The target was a class I SAM-dependent methyltransferase from Streptomyces.

Target sequence: MSLDALQYAPDRFAAARQALRILKPGGRLVLTGWHPHTPGDGRLPLRHRHTDWRRVLRAAGFTDAHCASAPAWGAAYQGIYRTVLSLHAEPGSALAGLQGEARRRLPTAHLLHRVAVTAVRS

Starting minibinder sequence: SFSVDPVELDDDGDDFIIVVDDDSTTVEELEEAIEDYAKNNGMSDKVILRNRLLLEAMKPEFEELLS

Computed backbone of the complex, before any changes:
């Protein structure tokens, strides 16, 4: 089976390879990220449209990759976004930047689900 | 060819990645390492703020993941 390098290449595969490089054998990677409910959904930004962290981690060389639903993490992100949008932010501040992120993410948030993923460098 | 484009860390990236080399890592040590990583790789104060808020909101879940 060959992987489409473009599907993984811009950020996630390279990040996984970097994590593998810095871990000792037996070290663990733990992550949380967004997966699409429907892979390839054209309503999603390209960043999320084909995300599959278990597949990326296996391709990078990790073993024992497990992926599970993490709804509490999803709720935390939505709660943070809603809270920061209710606050006043000075232009150019970190808070204003996070408000901008919230405005970009919330419209399609329902098309994603949060996962928790663990894997081991062998 | 199978060469891959140079990796860019994305300021709007919303994955949260932790590498754990031993069993003794505390949530406080993890928080410091995440902030130091972000600063050392040129990530904005927005990312640092988001990660701090997330760590505060999800401390029990982080402790479970690290165990």

All structures and outcomes described here are predictions from a structural model and have not been verified by measurement.

## Candidate 1

D12G and F62M left predicted binding essentially unchanged, so the starting design remained the incumbent. Glycine gave up a salt bridge to target R104 and a backbone hydrogen bond with R105, but also removed a negative charge beside target E101, which may have compensated. M62 rested against target W73, as the phenylalanine had.

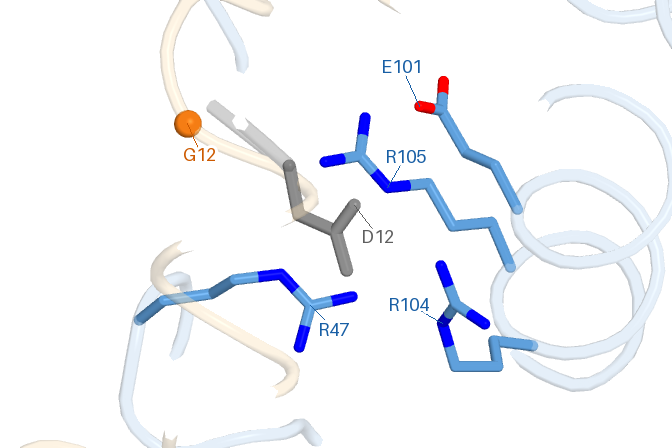
Binder mutation D12G, with the old residue in gray, the new in orange, and target R47, E101, R104 and R105 in blue. Here and below, any dashes link polar atoms that lie close in one sampled model; the text follows the consensus of the predictions, so the two can differ.

## Candidate 2

With E8K, I18K and L49N, predicted affinity decreased sharply. The binder could not be placed reliably, so its new contacts were unknown. In the incumbent, I18 lay against target V30, and L49 against target A94, L95 and L98. Polar side chains probably suited these nonpolar surfaces poorly.

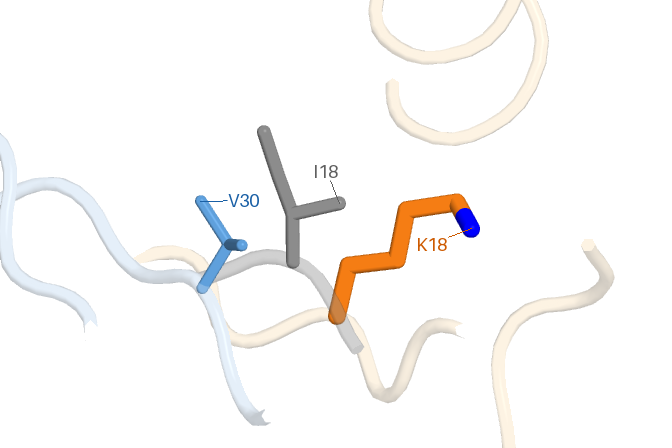
Binder mutation I18K, shown with target V30.

## Candidate 3

The combination of D11Q, D21P and R50M came out behind in the prediction. The binder shifted, with P21 meeting target R28 and M50 touching target Y77, I80 and L98. Methionine could not keep the arginine's salt bridge to target E101, a loss that may have outweighed the added nonpolar contact.

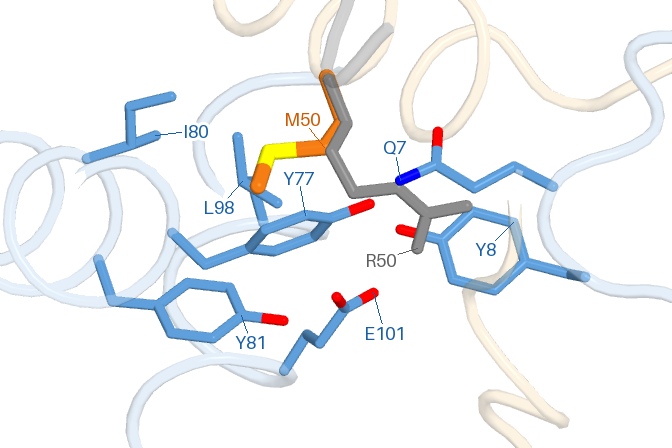
Binder mutation R50M among target residues including Y77, I80, L98 and E101.

## Candidate 4

E8Q, F62W and L66P together were expected to reduce affinity. In a shifted pose, Q8 gained a backbone hydrogen bond with target R47 and W62 stayed on target W73, but P66 lost the backbone hydrogen bond with target R28. Binder D14 and D15 also lost hydrogen bonds to target H48 and W53, respectively, possibly adding to the cost.

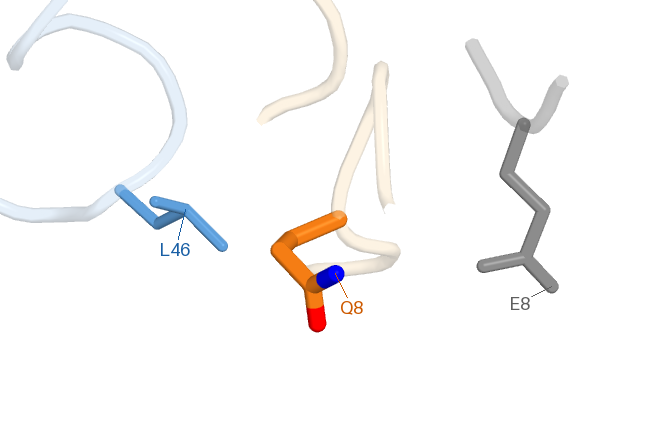
Binder mutation E8Q with target L46, the old binder overlaid on the new pose.

## Candidate 5

Introducing L53V and E61T reduced predicted binding. V53 still reached target I80, whereas the shorter T61 no longer lay against target W73. Poorer coverage of that ring may have contributed, as may the loss of binder D14's contacts with target W34 and H48.

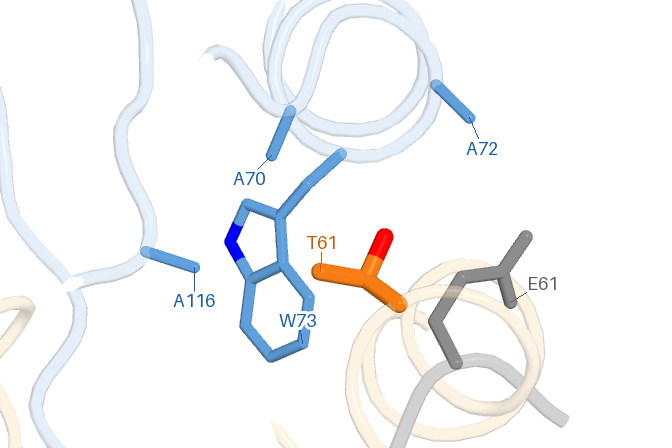
Binder mutation E61T with target A70, A72, W73 and A116.

## Candidate 6

With F16M, L49F and L54F, predicted affinity increased, and this candidate became the incumbent. M16 kept the backbone hydrogen bond to target T32 but lost its packing there. F49 covered target A94, L95 and L98, and F54 met target W73, Y77 and I80, the same partners the leucines had. The larger rings may have filled these hydrophobic patches better, although no single mutation could be credited.

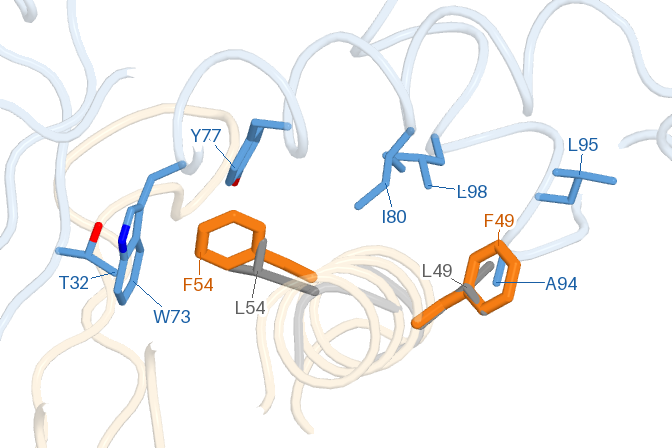
Binder mutations L54F and L49F with target T32, W73, Y77, I80, A94, L95 and L98.

## Candidate 7

D21N, F49L and M58Q came out about level in the prediction and were not carried forward. L49 retained the phenylalanine's partners. N21 added a hydrogen bond to the backbone of target I22, while Q58 traded contact with target A72 and A76 for a hydrogen bond to Y77. New polar interactions may have balanced the lost packing.

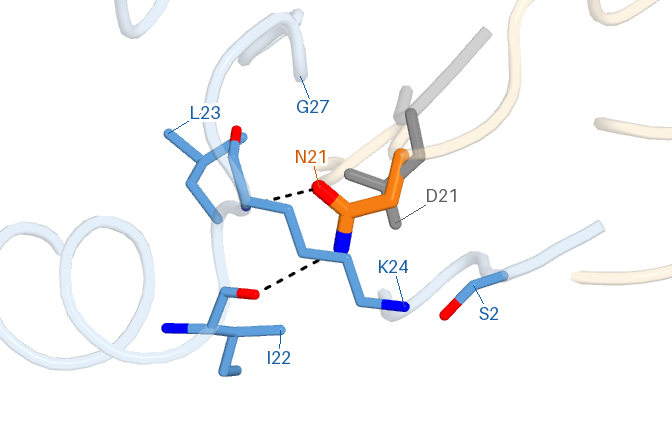
Binder mutation D21N with target S2, I22, L23, K24 and G27.

## Candidate 8

D15Y and I17M were predicted to boost binding greatly, and both passed into the incumbent. Y15 gave up the aspartate's salt bridge to target R12 and hydrogen bond to W53, lying instead against target A15 and W53. The longer M17 kept target L29, L31 and W53 and also reached A15 and A16. The binder shifted, and its D14 formed a backbone-to-backbone hydrogen bond with target W34. Fuller hydrophobic coverage and extended strand pairing plausibly explained the pair's joint effect.

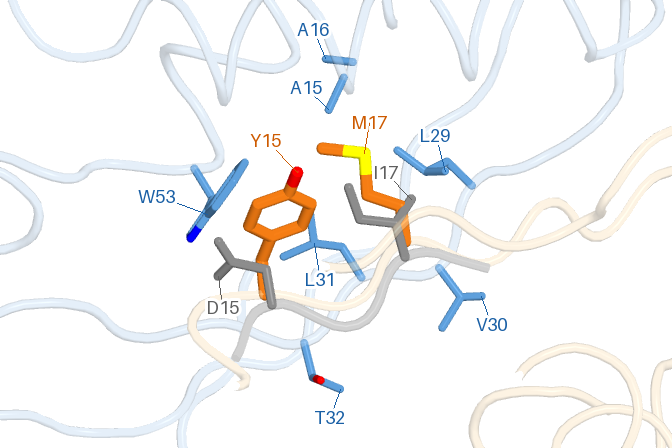
Binder mutations I17M and D15Y among target residues including A15, A16, L29, L31 and W53.

## Candidate 9

The candidate carrying D14N, M17I and K46R fell far behind in the prediction. Binder D14 had formed salt bridges with target R12, R47 and R105, whereas neutral N14 only grazed the surface. I17 lost target A16, and R46 reproduced the lysine's contacts. Removing the charge from an arginine-rich site seemed the likeliest cause.

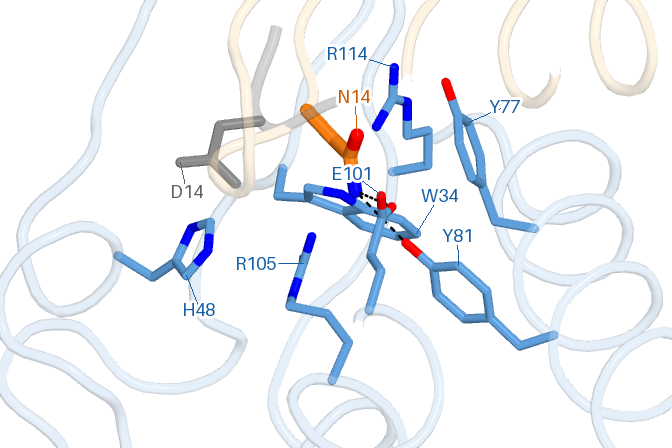
Binder mutation D14N among target residues including W34, H48, R105 and R114.

## Candidate 10

Y15M, M17I and F49L strongly reduced predicted binding. M15 kept target W53 but lost A15, and I17 lost target A16 and W53. Because L49 kept its partners and had been tolerated in candidate 7, thinner packing at binder positions 15 and 17 was the more probable explanation.

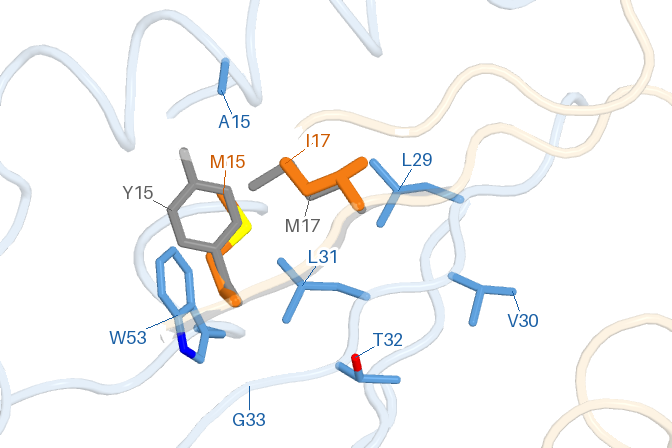
Binder mutations M17I and Y15M among target residues including A15, L29, L31 and W53.

## Candidate 11

Pairing R50A with M58F brought a large decrease in predicted affinity. The binder adopted a different pose, though F58 still met target A72, W73 and A76. Alanine could replace neither the arginine's salt bridge to target E101 nor its contact with Y77 and L98, suggesting that binder R50 had helped hold the helix in position.

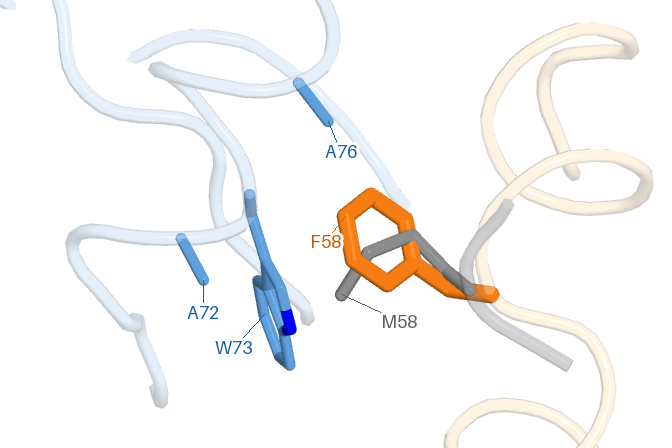
Binder mutation M58F with target A72, W73 and A76.

## Candidate 12

D12K and F54D were predicted to diminish binding severely. K12 lost the salt bridge to target R104. D54 formed hydrogen bonds with target T32 and Y77 and a salt bridge with R114, but abandoned target W73, A76 and I80. The new polar bonds probably could not repay the cost of putting a charge in place of a well-packed ring.

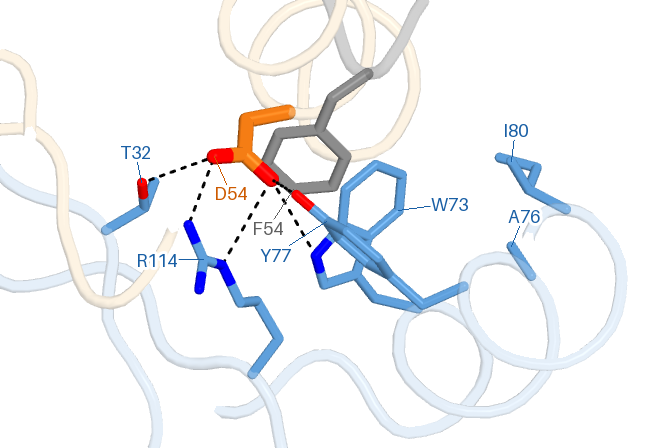
Binder mutation F54D with target T32, W73, A76, Y77, I80 and R114.

## Candidate 13

With M17I, R50A and E61S, predicted binding was much reduced. No dependable pose emerged to explain the result. All three mutations shortened side chains that had engaged the target: M17 around target L31, R50 at target E101, and E61 at target W73.

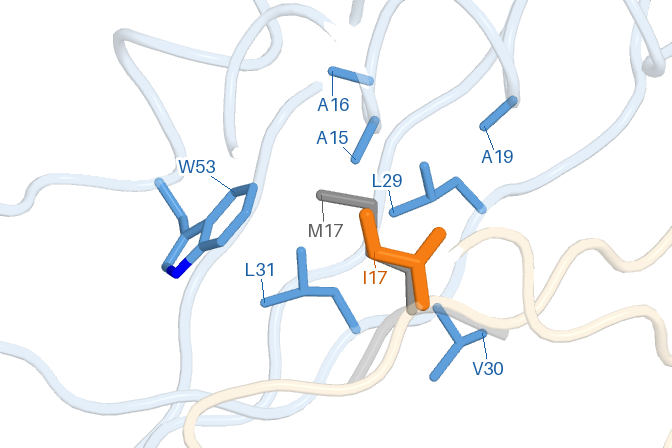
Binder mutation M17I among target residues including A15, A16, L29, L31 and W53.

## Candidate 14

D22S, R50K and S67G were expected to reduce affinity substantially. K50 preserved the salt bridge to target E101 but lost contact with Y77, and G67 lost a backbone hydrogen bond with target R28. Binder position 22 had scarcely been involved. Positive charge alone may therefore be insufficient at binder position 50, although the terminal glycine could also have been responsible.

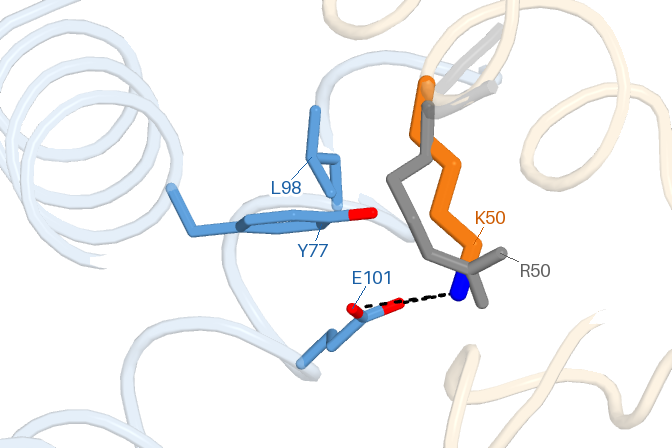
Binder mutation R50K with target Y77, L98 and E101.

## Candidate 15

M17I combined with M58N came out behind in the prediction. I17 no longer reached target A16 or W53. N58 formed a hydrogen bond to target W73 but left A72 and A76, and binder F54 lost target I80. Reduced hydrophobic contact along both the binder's strand and its helix was a plausible cause.

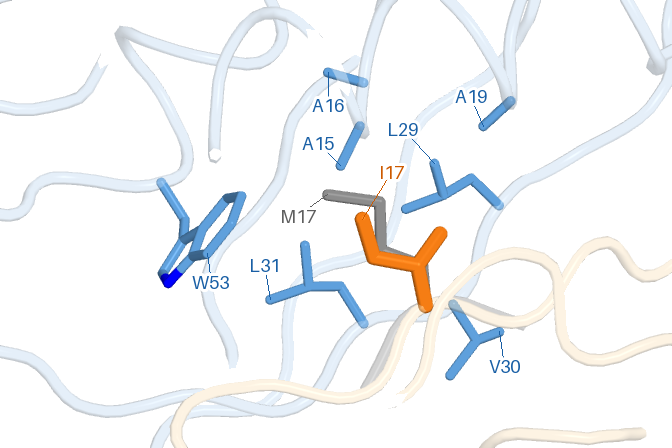
Binder mutation M17I with target A15, A16, A19, L29, V30, L31 and W53.

## Candidate 16

After M16Y, F49I and A57L, predicted affinity decreased steeply. Y16 added contact with target T32, but I49 lost target L95 and L98, keeping only A94. L57 reached target I80 while binder F54 lost it. The branched isoleucine may have fitted its patch poorly, and the new leucine may have competed with F54.

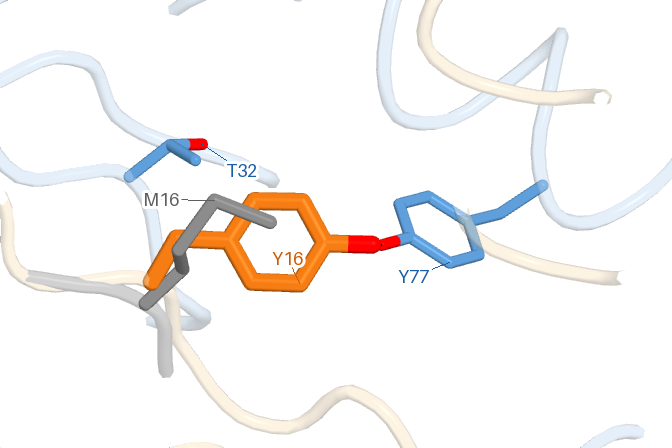
Binder mutation M16Y with target T32 and Y77.

## Candidate 17

K46R and R50A were predicted to diminish binding greatly. The model gave no reliable placement for the binder. Since R46 had preserved the lysine's contacts in candidate 9, removal of binder R50 from target Y77, L98 and E101 was the more likely cause.

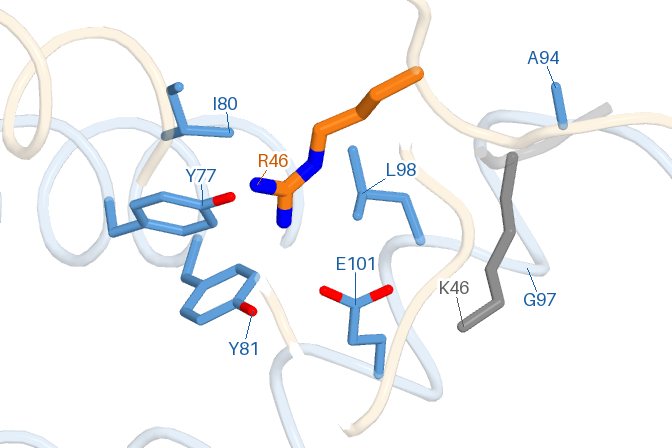
Binder mutation K46R, overlaid on the earlier design's pose, with target residues including G97, L98 and E101.

## Final design

Candidate 8 was the best design overall and came out far ahead of the start in the prediction, with a confidently modelled interface. It carried F16M, L49F and L54F from candidate 6, together with D15Y and I17M.

Final sequence: SFSVDPVELDDDGDYMMIVVDDDSTTVEELEEAIEDYAKNNGMSDKVIFRNRLFLEAMKPEFEELLS

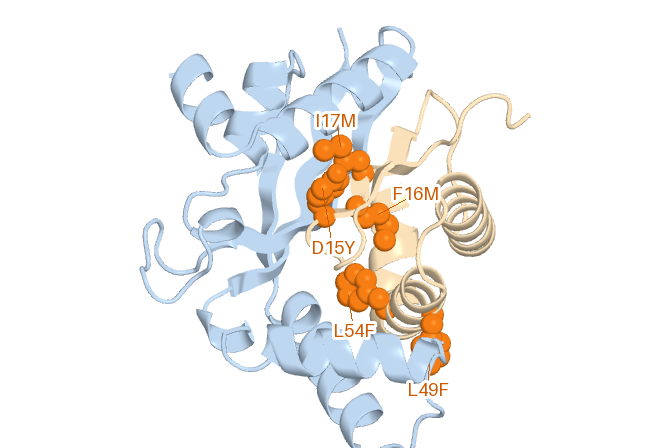
The final complex, with the target in pale blue, the binder in pale orange and side chains that differ from the start as orange spheres.

## What the target wants from a binder

The predictions favored a binder strand and adjoining loop whose positions 14, 16, 18 and 20 paired with the backbone of target W34, T32, V30 and R28. Along it, they favored an acid at 14 among the target's arginines, tyrosine at 15 with methionine at 17 around target A15 and W53, and nonpolar residues at 18 and 19.

On the binder's helix, they favored phenylalanine or leucine at 49, a large hydrophobic residue at 54, and arginine at 50 to span target Y77, L98 and E101. Binder M58, E61 and F62 covered target W73, with some latitude at 58 and 62.

The predictions argued against neutralizing binder D14, replacing R50, returning M17 to isoleucine, shortening E61, or placing polar residues at 18, 49 or 54. Every such change came with other mutations, so each preference remains an inference.